# Antibody recognition of a HicB-like antitoxin

The target is a HicB-like antitoxin of toxin-antitoxin system domain-containing protein.

Target sequence: MEFTAVYIEVPEGFIAFVEELPGVNTQGETLQEARENLQEATAMVLEANRELAEQSLAGKTVVKEQFVPVP

Starting antibody Fv, with each chain numbered sequentially: VH: QVQLQQSGAEVKKPGSSVKVSCKASGGSFRLIPISWVRQAPGQGLEWMGGINPFFDIANYAQKFQGRVTITADESTSTAYMELSSLRSEDTAVYYCAQIKSNLYYFGYWGKGTLVTVSS VL: SYVLTQPPSASGTPGQRVAISCSGSNSNIGRYIVHWYQQLPGAAPKLLIYSNNKRASGVPDRFSGSNSGTSASLAISRLQSEDEADYYCAAADVLKYTWVFGGGTKVTVL

A model of the two together, with the target as the first chain:
């Protein structure tokens, strides 16, 4: 699955967010800065989601596999 | 070099409301995400809530849900925190701080606004 | 809601190492991004350590942070008199867009 980054040009630069991930947003004075900041914010949210899921698995016997969804 | 200019000290009676302002200057963006943090005399820091003005989304600590309203005004580059139904326990210094949204920390801080609640 | 616990005080003599713990109300502080703030007397807080272990601009390398997954810690090596301040951990819940502070630790330089 791929994420959709959205960049909105404003007089000060760019506002950025990820459509598929509520709460992932940032800004940058240039498009490149906004991209880099969005990458960082996205990584933090994905890691937080992973850790929350792992917490729920404590004490359970599980099977994990890598999964790439087809649209 | 974002600078956050807060409104002046206030004295309020129990049951009333207070609205503290936080004007951002010196940065590239007219509006920035802002957090509000208070500190009662001799006590620790307490996060109250914050706003992302680009998405008009405000979130609050559960303790303050229903009493606090955080807003932003793009035309003046100013965020506001309004606390209603004031009690003596609300006597504190109220700080605004810039939320660095991609790193989730409080970067630039205002100097604080003392709000005193007394009869 | 999530609660962060710090020791209320810590002390050392100049040149010593002081460490401040920050533990959550569950054993999984590792799911949070932990930041540390320094508050000098009479001043607003300022960022000291961000993202568990990264120093803010201008912070000396004698300050270090860690997050083991079950506890976060701030260490001050080569303690100096100007380090006398209050220190707060904060946990960012990036999913809920909320923050919580620890109760703070007063560091005294003896």
């Amino acid at each position: 699955m791929e994420f959709t980054a959205v960049y909105i040009e404003v007089p000060e630069g760019f506002i950025a967010f990820v459509e598929e991930l509520p709460g992932v947003n940032t800004q940058g004075e240039t498009l490149q800065e906004a991209r880099e900041n969005l990458q960082e914010a996205t990584a933090m949210v994905l890691e937080a989601n992973r850790e929350l899921a792992e917490q729920s698995l404590a004490g359970k016997t599980v099977v994990k596999e890598q999964f790439v969804p087809v649209p | 070099q974002v600078q956050l200019q807060q409104s002046g000290a206030e004295v309020k009676k129990p049951g009333s409301s207070v609205k503290v302002s936080c004007k951002a200057s010196g940065g590239s963006f007219r509006l920035i995400p802002i957090s509000w943090v208070r500190q009662a005399p001799g006590q620790g820091l307490e996060w109250m809530g914050g706003i992302n003005p680009f998405f008009d989304i405000a979130n609050y600590a559960q303790k303050f849900q229903g009493r606090v309203t955080i807003t932003a005004d793009e035309s003046t580059s100013t965020a506001y925190m309004e606390l209603s139904s004031l009690r003596s326990e609300d006597t504190a210094v109220y700080y605004c701080a810039q939320i660095k949204s991609n790193l989730y920390y409080f970067g630039y801080w205002g100097k604080g606004t003392l709000v005193t609640v007394s009869s | 809601s999530y609660v962060l616990t710090q020791p209320p005080s810590a002390s050392g003599t100049p040149g010593q190492r002081v460490a401040i713990s920050c533990s959550g109300s569950n054993s999984n502080i590792g799911r949070y991004i932990v930041h540390w703030y320094q508050q000098l007397p009479g001043a607003a807080p300022k960022l000291l350590i961000y993202s568990n272990n990264k120093r803010a601009s201008g912070v000396p390398d004698r300050f270090s942070g860690s997050n083991s997954g079950t506890s976060a810690s701030l260490a001050i090596s080569r303690l100096q008199s100007e380090d006398e301040a209050d220190y707060y951990c904060a946990a960012a819940d990036v999913l809920k867009y909320t923050w919580v502070f620890g109760g703070g630790t007063k560091v005294t330089v003896l």

All structures and effects reported here are computed predictions rather than measurements.

## Round 1: heavy-chain L103I + Y104H + light-chain N28P + R31Q

In this model, heavy-chain L103I + Y104H + light-chain N28P + R31Q appears to leave the antibody worse at binding. All the replaced residues touch helical parts of the target. In CDR-H3, Leu103 rests against target Glu40 and Tyr104 against Met44. In CDR-L1, Asn28 hydrogen-bonds to target Gln55 and Arg31 lies against Leu52. Proline cannot supply that hydrogen bond, and histidine offers methionine a smaller, more polar ring. The variant has no reliable pose, however, and no single edit can be blamed. The starting antibody remains the working design.

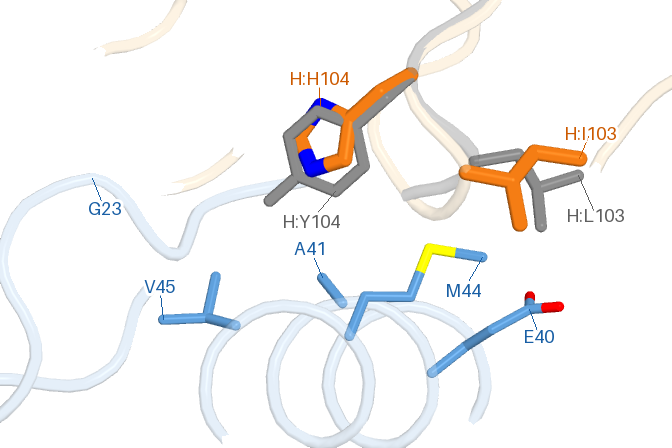
Heavy-chain Y104H + L103I overlaid on the earlier pose near target Glu40 and Met44, with old side chains gray, new ones orange and target residues blue. Only one of the repeated predictions is pictured each time, with dashes for its possible hydrogen bonds; a bond that most other predictions lack is treated as absent in the text.

## Round 2: heavy-chain F29Y + R30A + N52F

Assuming the antibody acquires heavy-chain F29Y + R30A + N52F, the complex is predicted to be less stable. In CDR-H1, Phe29 lies across target Glu12, Gln27 and Gly28, while Arg30 makes a backbone hydrogen bond with Glu12. Asn52, in CDR-H2, hydrogen-bonds to target Asn25. A phenyl ring might crowd that polar site, but the new contacts cannot be placed with confidence. The edits are dropped.

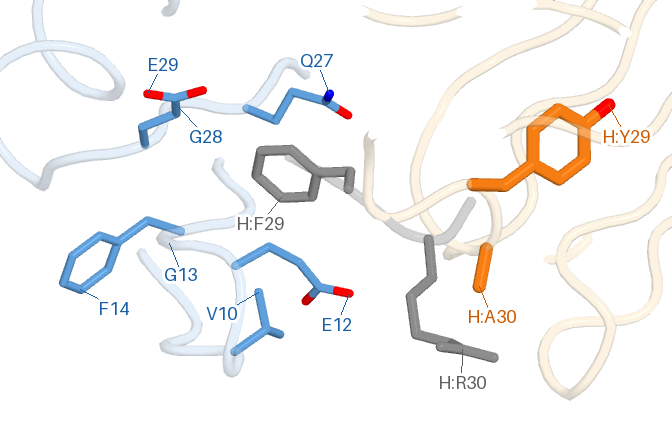
Heavy-chain F29Y + R30A overlaid on the earlier pose near target Glu12, Gln27 and Gly28.

## Round 3: heavy-chain N102D

Heavy-chain N102D seems to diminish predicted affinity. Asn102, in CDR-H3, hydrogen-bonds to Asn37 and Glu40 on a target helix. Aspartate has nearly the same shape, but loses the amide's hydrogen-bond donor and would bring negative charge close to the glutamate. That is a plausible cause, although the variant's pose is uncertain. Asn102 stays.

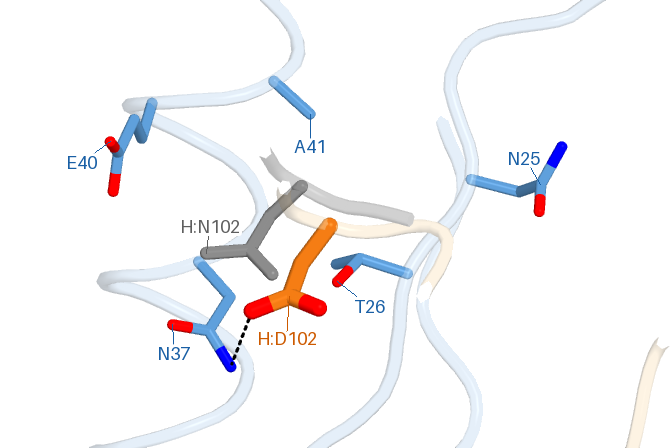
Heavy-chain N102D beside target Asn37 and Glu40.

## Round 4: heavy-chain S28D

If heavy-chain S28D were made, binding would be expected to suffer. The hydroxyl-bearing Ser28 of CDR-H1 hydrogen-bonds to Glu29 in a target loop. A carboxylate would probably repel this partner, though no dependable pose shows it. The edit is discarded.

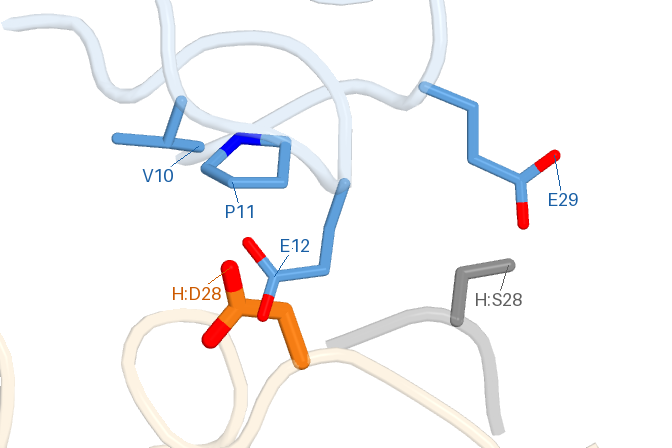
Heavy-chain S28D overlaid on the earlier pose near target Glu12 and Glu29.

## Round 5: heavy-chain S28L

For heavy-chain S28L, the computed result is weaker binding. Leucine adds no charge, yet it is bulkier than serine and cannot hydrogen-bond to target Glu29 through its side chain. The pose is again unresolved. Together with the aspartate result, this suggests that the site prefers a small, neutral, polar residue, and Ser28 stays.

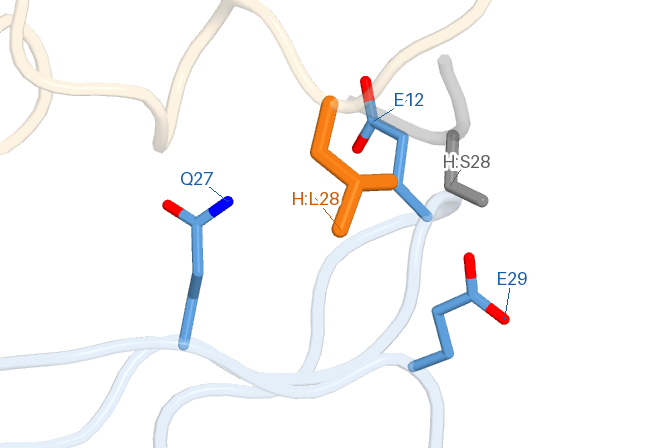
Heavy-chain S28L overlaid on the earlier pose near target Glu12, Gln27 and Glu29.

## Round 6: heavy-chain P33Q + Y104F + light-chain R31Y

In this model, heavy-chain P33Q + Y104F + light-chain R31Y appears to make the antibody better at binding. Heavy-chain Pro33 only grazes target Gln27, whereas glutamine reaches Asn25 with a hydrogen bond. Phe104 keeps the contact with target Met44 without a hydroxyl. Light-chain Tyr31 covers target Ala48 as well as Leu52, and a ring plausibly suits this nonpolar helical surface better than arginine does.

CDR-H1 also shifts: Ser28 leaves target Glu29 for Glu12, Phe29 loses Glu12, and Arg30 settles against Val10 and Glu12. The credit cannot be divided among the edits, which all enter the working design.

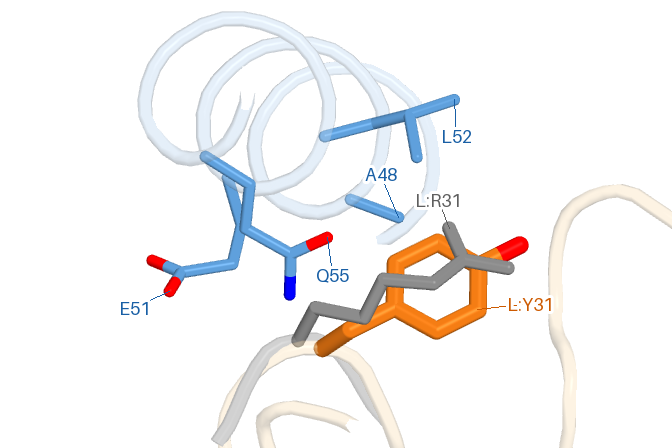
Light-chain R31Y beside target Ala48, Glu51 and Leu52.

## Round 7: heavy-chain S28R + R30S + light-chain G30L + V94T

With heavy-chain S28R + R30S + light-chain G30L + V94T, the complex is predicted to be much less stable. Heavy-chain Arg30 now has a salt bridge to target Glu12 and touches Val10, both probably beyond serine's reach. An arginine at neighboring position 28 does not rescue the combination. Light-chain Gly30 scarcely meets target Glu51, while Val94, in CDR-L3, rests on Val45, where threonine would introduce a hydroxyl. No trustworthy pose separates these effects, and none of the edits is kept.

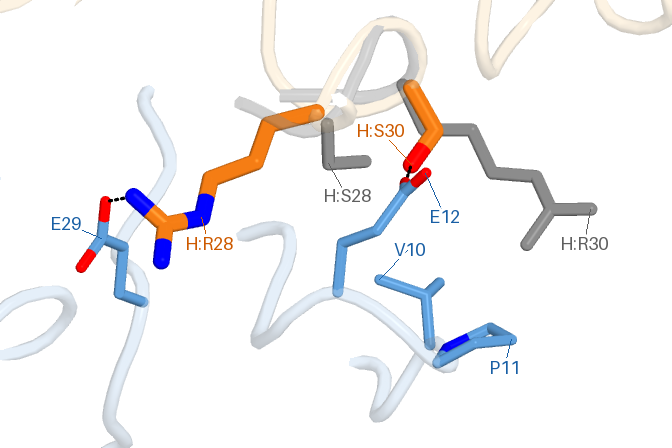
Heavy-chain R30S + S28R beside target Val10, Glu12 and Glu29.

## Round 8: heavy-chain N52D

Heavy-chain N52D seems to enhance predicted affinity. Asn52 hydrogen-bonds to target Asn25, whereas aspartate only brushes Asn25 and Gln27. Heavy-chain Gln33 also loses its hydrogen bond to Asn25, so the contacts do not explain the gain. Unlike heavy-chain position 102, this site faces neutral amides, which may be why it tolerates a charge. Asp52 joins the working design.

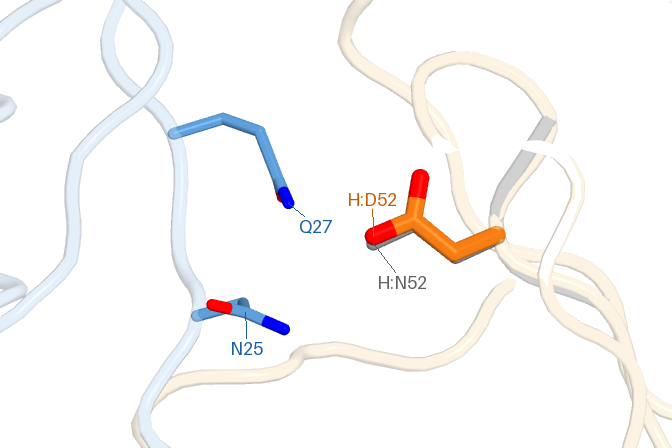
Heavy-chain N52D beside target Asn25 and Gln27.

## Round 9: heavy-chain G27R + R30L + F54Y + L103H

If heavy-chain G27R + R30L + F54Y + L103H were made, binding would be expected to improve. Gly27 has no consistent partner, but arginine forms salt bridges with target Glu29 and Glu33. Leu30 gives up the bridge to target Glu12 while keeping contact with Val10. Tyr54, like the phenylalanine before it, covers the target's strand residues Ile8, Val10 and Ile15. His103 retains leucine's contact with target Glu40, adds a hydrogen bond to it and reaches Met44.

Nearby, heavy-chain Ser28 trades target Glu12 for a hydrogen bond to the Pro11 backbone, Leu31 moves from Glu12 to Gly13, and Gln33 meets Gln27. The new partners for the target's acidic side chains plausibly help, though no edit is tested alone. The whole set is carried forward.

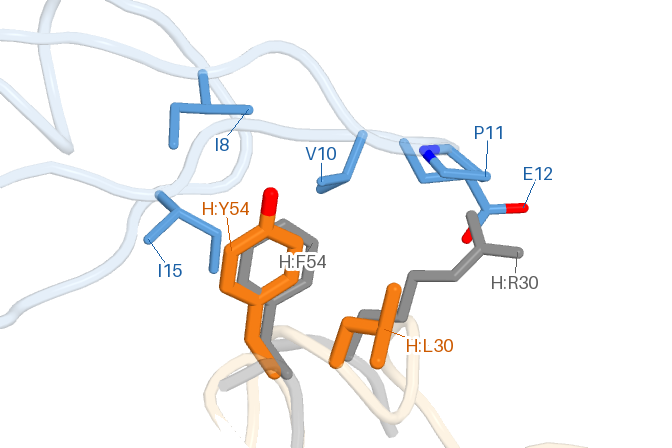
Heavy-chain F54Y + R30L beside target Ile8, Val10 and Ile15.

## Round 10: heavy-chain L31S + Y54K + light-chain Y31R

The computed result for heavy-chain L31S + Y54K + light-chain Y31R is far weaker binding. Heavy-chain Leu31 lies against target Gly13, Gln27 and Glu29, and Tyr54 covers the nonpolar strand patch. Light-chain Tyr31 spans target Ala48, Glu51 and Leu52. Each edit replaces a good packing surface with a small polar or charged group, which may explain the loss, but the variant cannot be positioned reliably. The working design is unchanged.

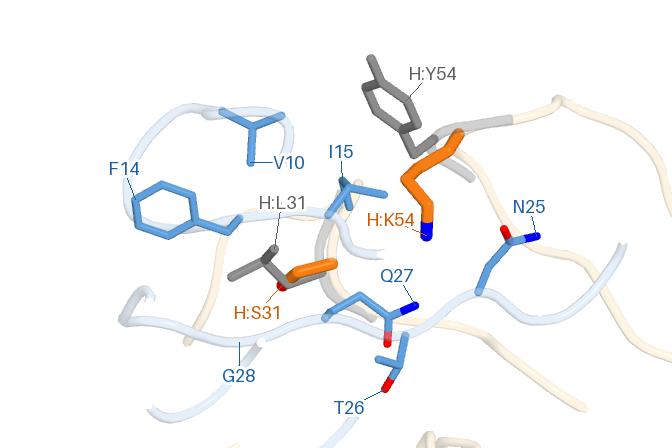
Heavy-chain L31S + Y54K overlaid on the earlier pose near target Val10, Ile15 and Gln27.

## Round 11: heavy-chain R27L + S28D + N102L + H103N

In this model, heavy-chain R27L + S28D + N102L + H103N appears to leave the antibody much worse at binding. Leucines can reproduce neither the salt bridges from Arg27 to target Glu29 and Glu33 nor the hydrogen bonds from Asn102 to target Asn37 and Glu40. Asp28 repeats an unfavorable edit, and Asn103 may be too short to span target Glu40 and Met44. With no credible pose, these remain inferences about a group of edits, all of which are dropped.

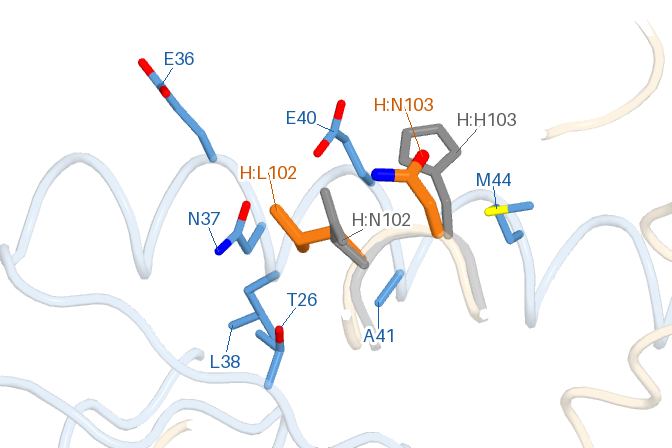
Heavy-chain N102L + H103N overlaid on the earlier pose near target Asn37, Glu40 and Met44.

## Round 12: heavy-chain L30V

Assuming the antibody acquires heavy-chain L30V, the complex is predicted to be about as stable as before. Valine touches target Val10 just as leucine does, so either aliphatic side chain seems sufficient. Heavy-chain Ser28 gains contact and a backbone hydrogen bond with target Glu12, while Leu31 loses Glu29. With no clear advantage to the edit, Leu30 stays.

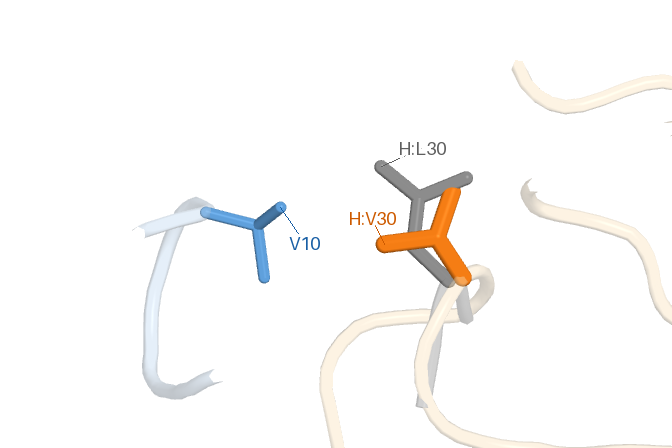
Heavy-chain L30V beside target Val10.

## Round 13: light-chain V94K

Light-chain V94K seems to diminish predicted affinity sharply. Val94 meets target Val45 in a compact nonpolar contact. Lysine is longer and carries a charge that would be costly to bury there, a likely explanation even though its placement is unresolved. Val94 is retained.

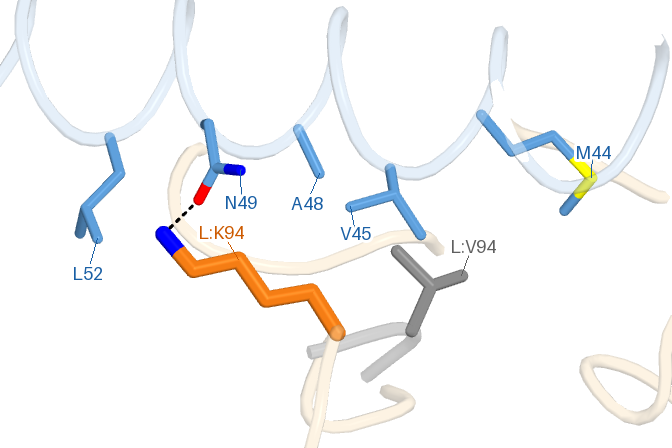
Light-chain V94K beside target Met44, Val45 and Ala48.

## Round 14: heavy-chain I32L + I57T + light-chain I33V

If heavy-chain I32L + I57T + light-chain I33V were made, predicted binding would be essentially untouched. Neither heavy-chain position holds a lasting target contact before or after, and light-chain Val33 still reaches target Met44 despite being smaller. Heavy-chain Ser28 picks up target Glu12 as Gln33 loses Gln27. The edits are not adopted.

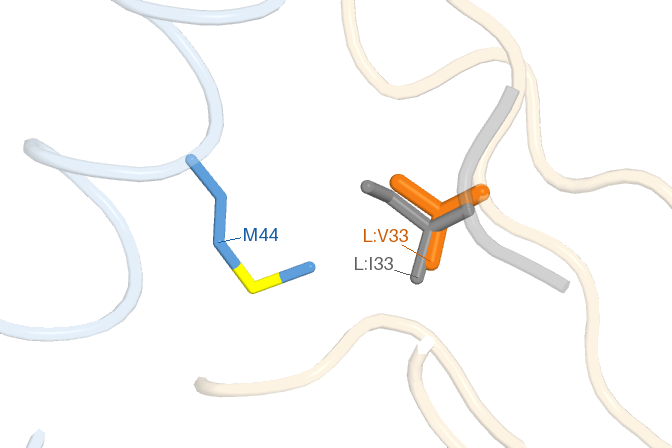
Light-chain I33V beside target Met44.

## Round 15: heavy-chain I32L

For heavy-chain I32L alone, computed binding is about the same. Neither isomer engages the target steadily. Heavy-chain Leu30 loses target Val10 and Gln33 loses Gln27, which suggests that these contacts are not critical. Ile32 stays.

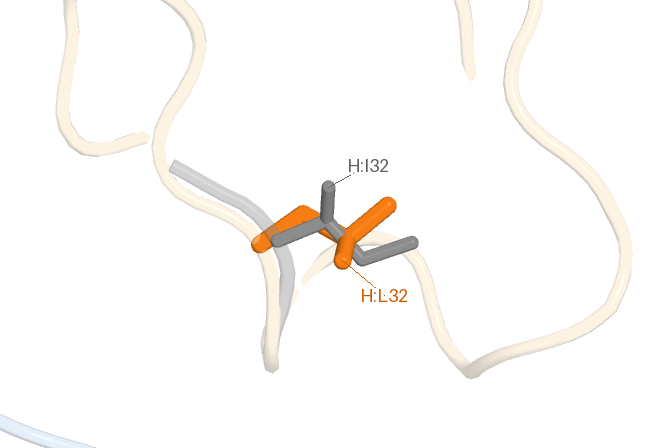
Heavy-chain I32L, with no target residue close enough to be drawn.

## Round 16: heavy-chain Y54R + S101V + light-chain V94I

In this model, heavy-chain Y54R + S101V + light-chain V94I appears to make the antibody far worse at binding. Arginine, like lysine earlier, would put charge where heavy-chain Tyr54 covers target Ile8, Val10 and Ile15. Heavy-chain Ser101 hydrogen-bonds to target Thr26 and the Asn25 backbone, and valine lacks its hydroxyl. Light-chain Ile94 adds bulk next to target Val45. The pose is too uncertain to show which matters most, and the working design stands.

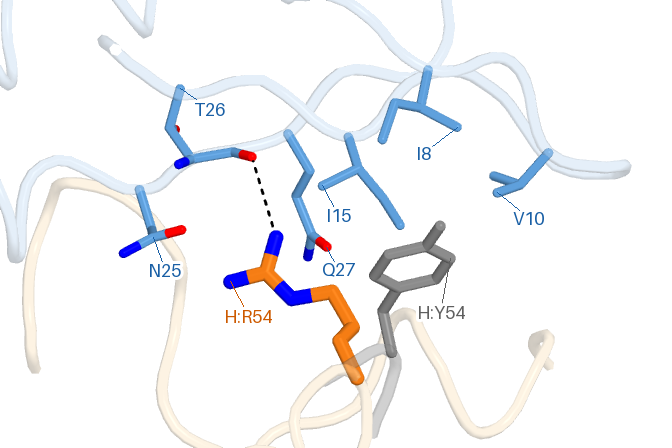
Heavy-chain Y54R beside target Ile8, Val10 and Ile15.

## Round 17: heavy-chain L31Q

With heavy-chain L31Q, the complex is predicted to be much less stable. Glutamine keeps leucine's contacts with target Gly13 and Gln27, exchanges Glu29 for Val10, and hydrogen-bonds to the backbones of Phe14 and Gly28. Meanwhile, heavy-chain Leu30 loses target Val10 and Gln33 loses Gln27. Those same losses are harmless in round 15, so the contacts do not readily explain the drop. Perhaps the new hydrogen bonds fail to repay the cost of stripping water from an amide. Leu31 stays.

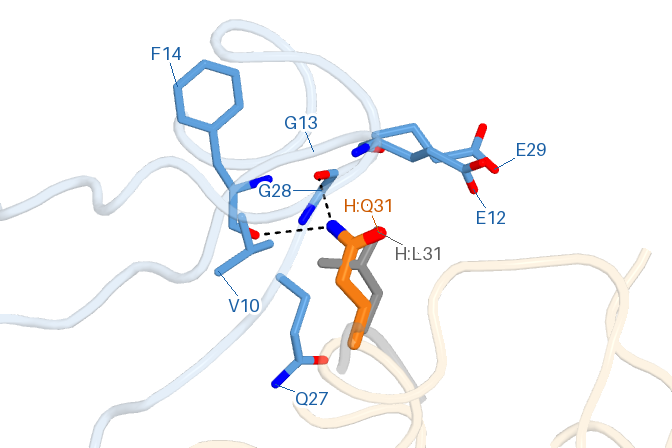
Heavy-chain L31Q beside target Gly13, Phe14, Gln27 and Gly28.

## The resulting antibody

The best design overall comes from round 9 and carries heavy-chain G27R + R30L + P33Q + N52D + F54Y + L103H + Y104F + light-chain R31Y. It is predicted to bind far better than the starting antibody, with moderate confidence in the modelled interface.

Final sequence: VH: QVQLQQSGAEVKKPGSSVKVSCKASGRSFLLIQISWVRQAPGQGLEWMGGIDPYFDIANYAQKFQGRVTITADESTSTAYMELSSLRSEDTAVYYCAQIKSNHFYFGYWGKGTLVTVSS VL: SYVLTQPPSASGTPGQRVAISCSGSNSNIGYYIVHWYQQLPGAAPKLLIYSNNKRASGVPDRFSGSNSGTSASLAISRLQSEDEADYYCAAADVLKYTWVFGGGTKVTVL

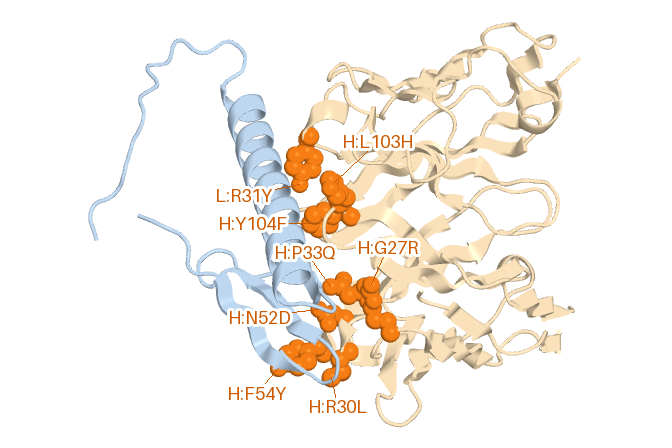
The final complex, with the target pale blue, the antibody pale orange and side chains that differ from the start as orange spheres.

## What the target wants from a binder

On the target's strands, the predictions favor nonpolar cover: aromatic rings at heavy-chain 54 and 55 over target Ile8, Val10, Ile15 and Phe17, leucine or valine at heavy-chain 30, and leucine at heavy-chain 31. The helical surface from target Met44 to Leu52 takes similar partners, namely heavy-chain Phe104 and light-chain Tyr31, Val94, Leu95 and either isoleucine or valine at 33.

At the polar sites, the predictions favor hydrogen-bond donors and well-placed positive charge. Heavy-chain Arg27 meets target Glu29 and Glu33, Asn102 and His103 meet Glu40, and Ser101 meets Asn25 and Thr26. Heavy-chain 28 does best as serine, and 52 as aspartate for reasons that remain unclear.

Single edits argue against aspartate at heavy-chain 28 or 102, leucine at heavy-chain 28, glutamine at heavy-chain 31 and lysine at light-chain 94. Positive charge at heavy-chain 54 also looks unfavorable, although that evidence, like the support for most of the adopted residues, comes only from combined edits.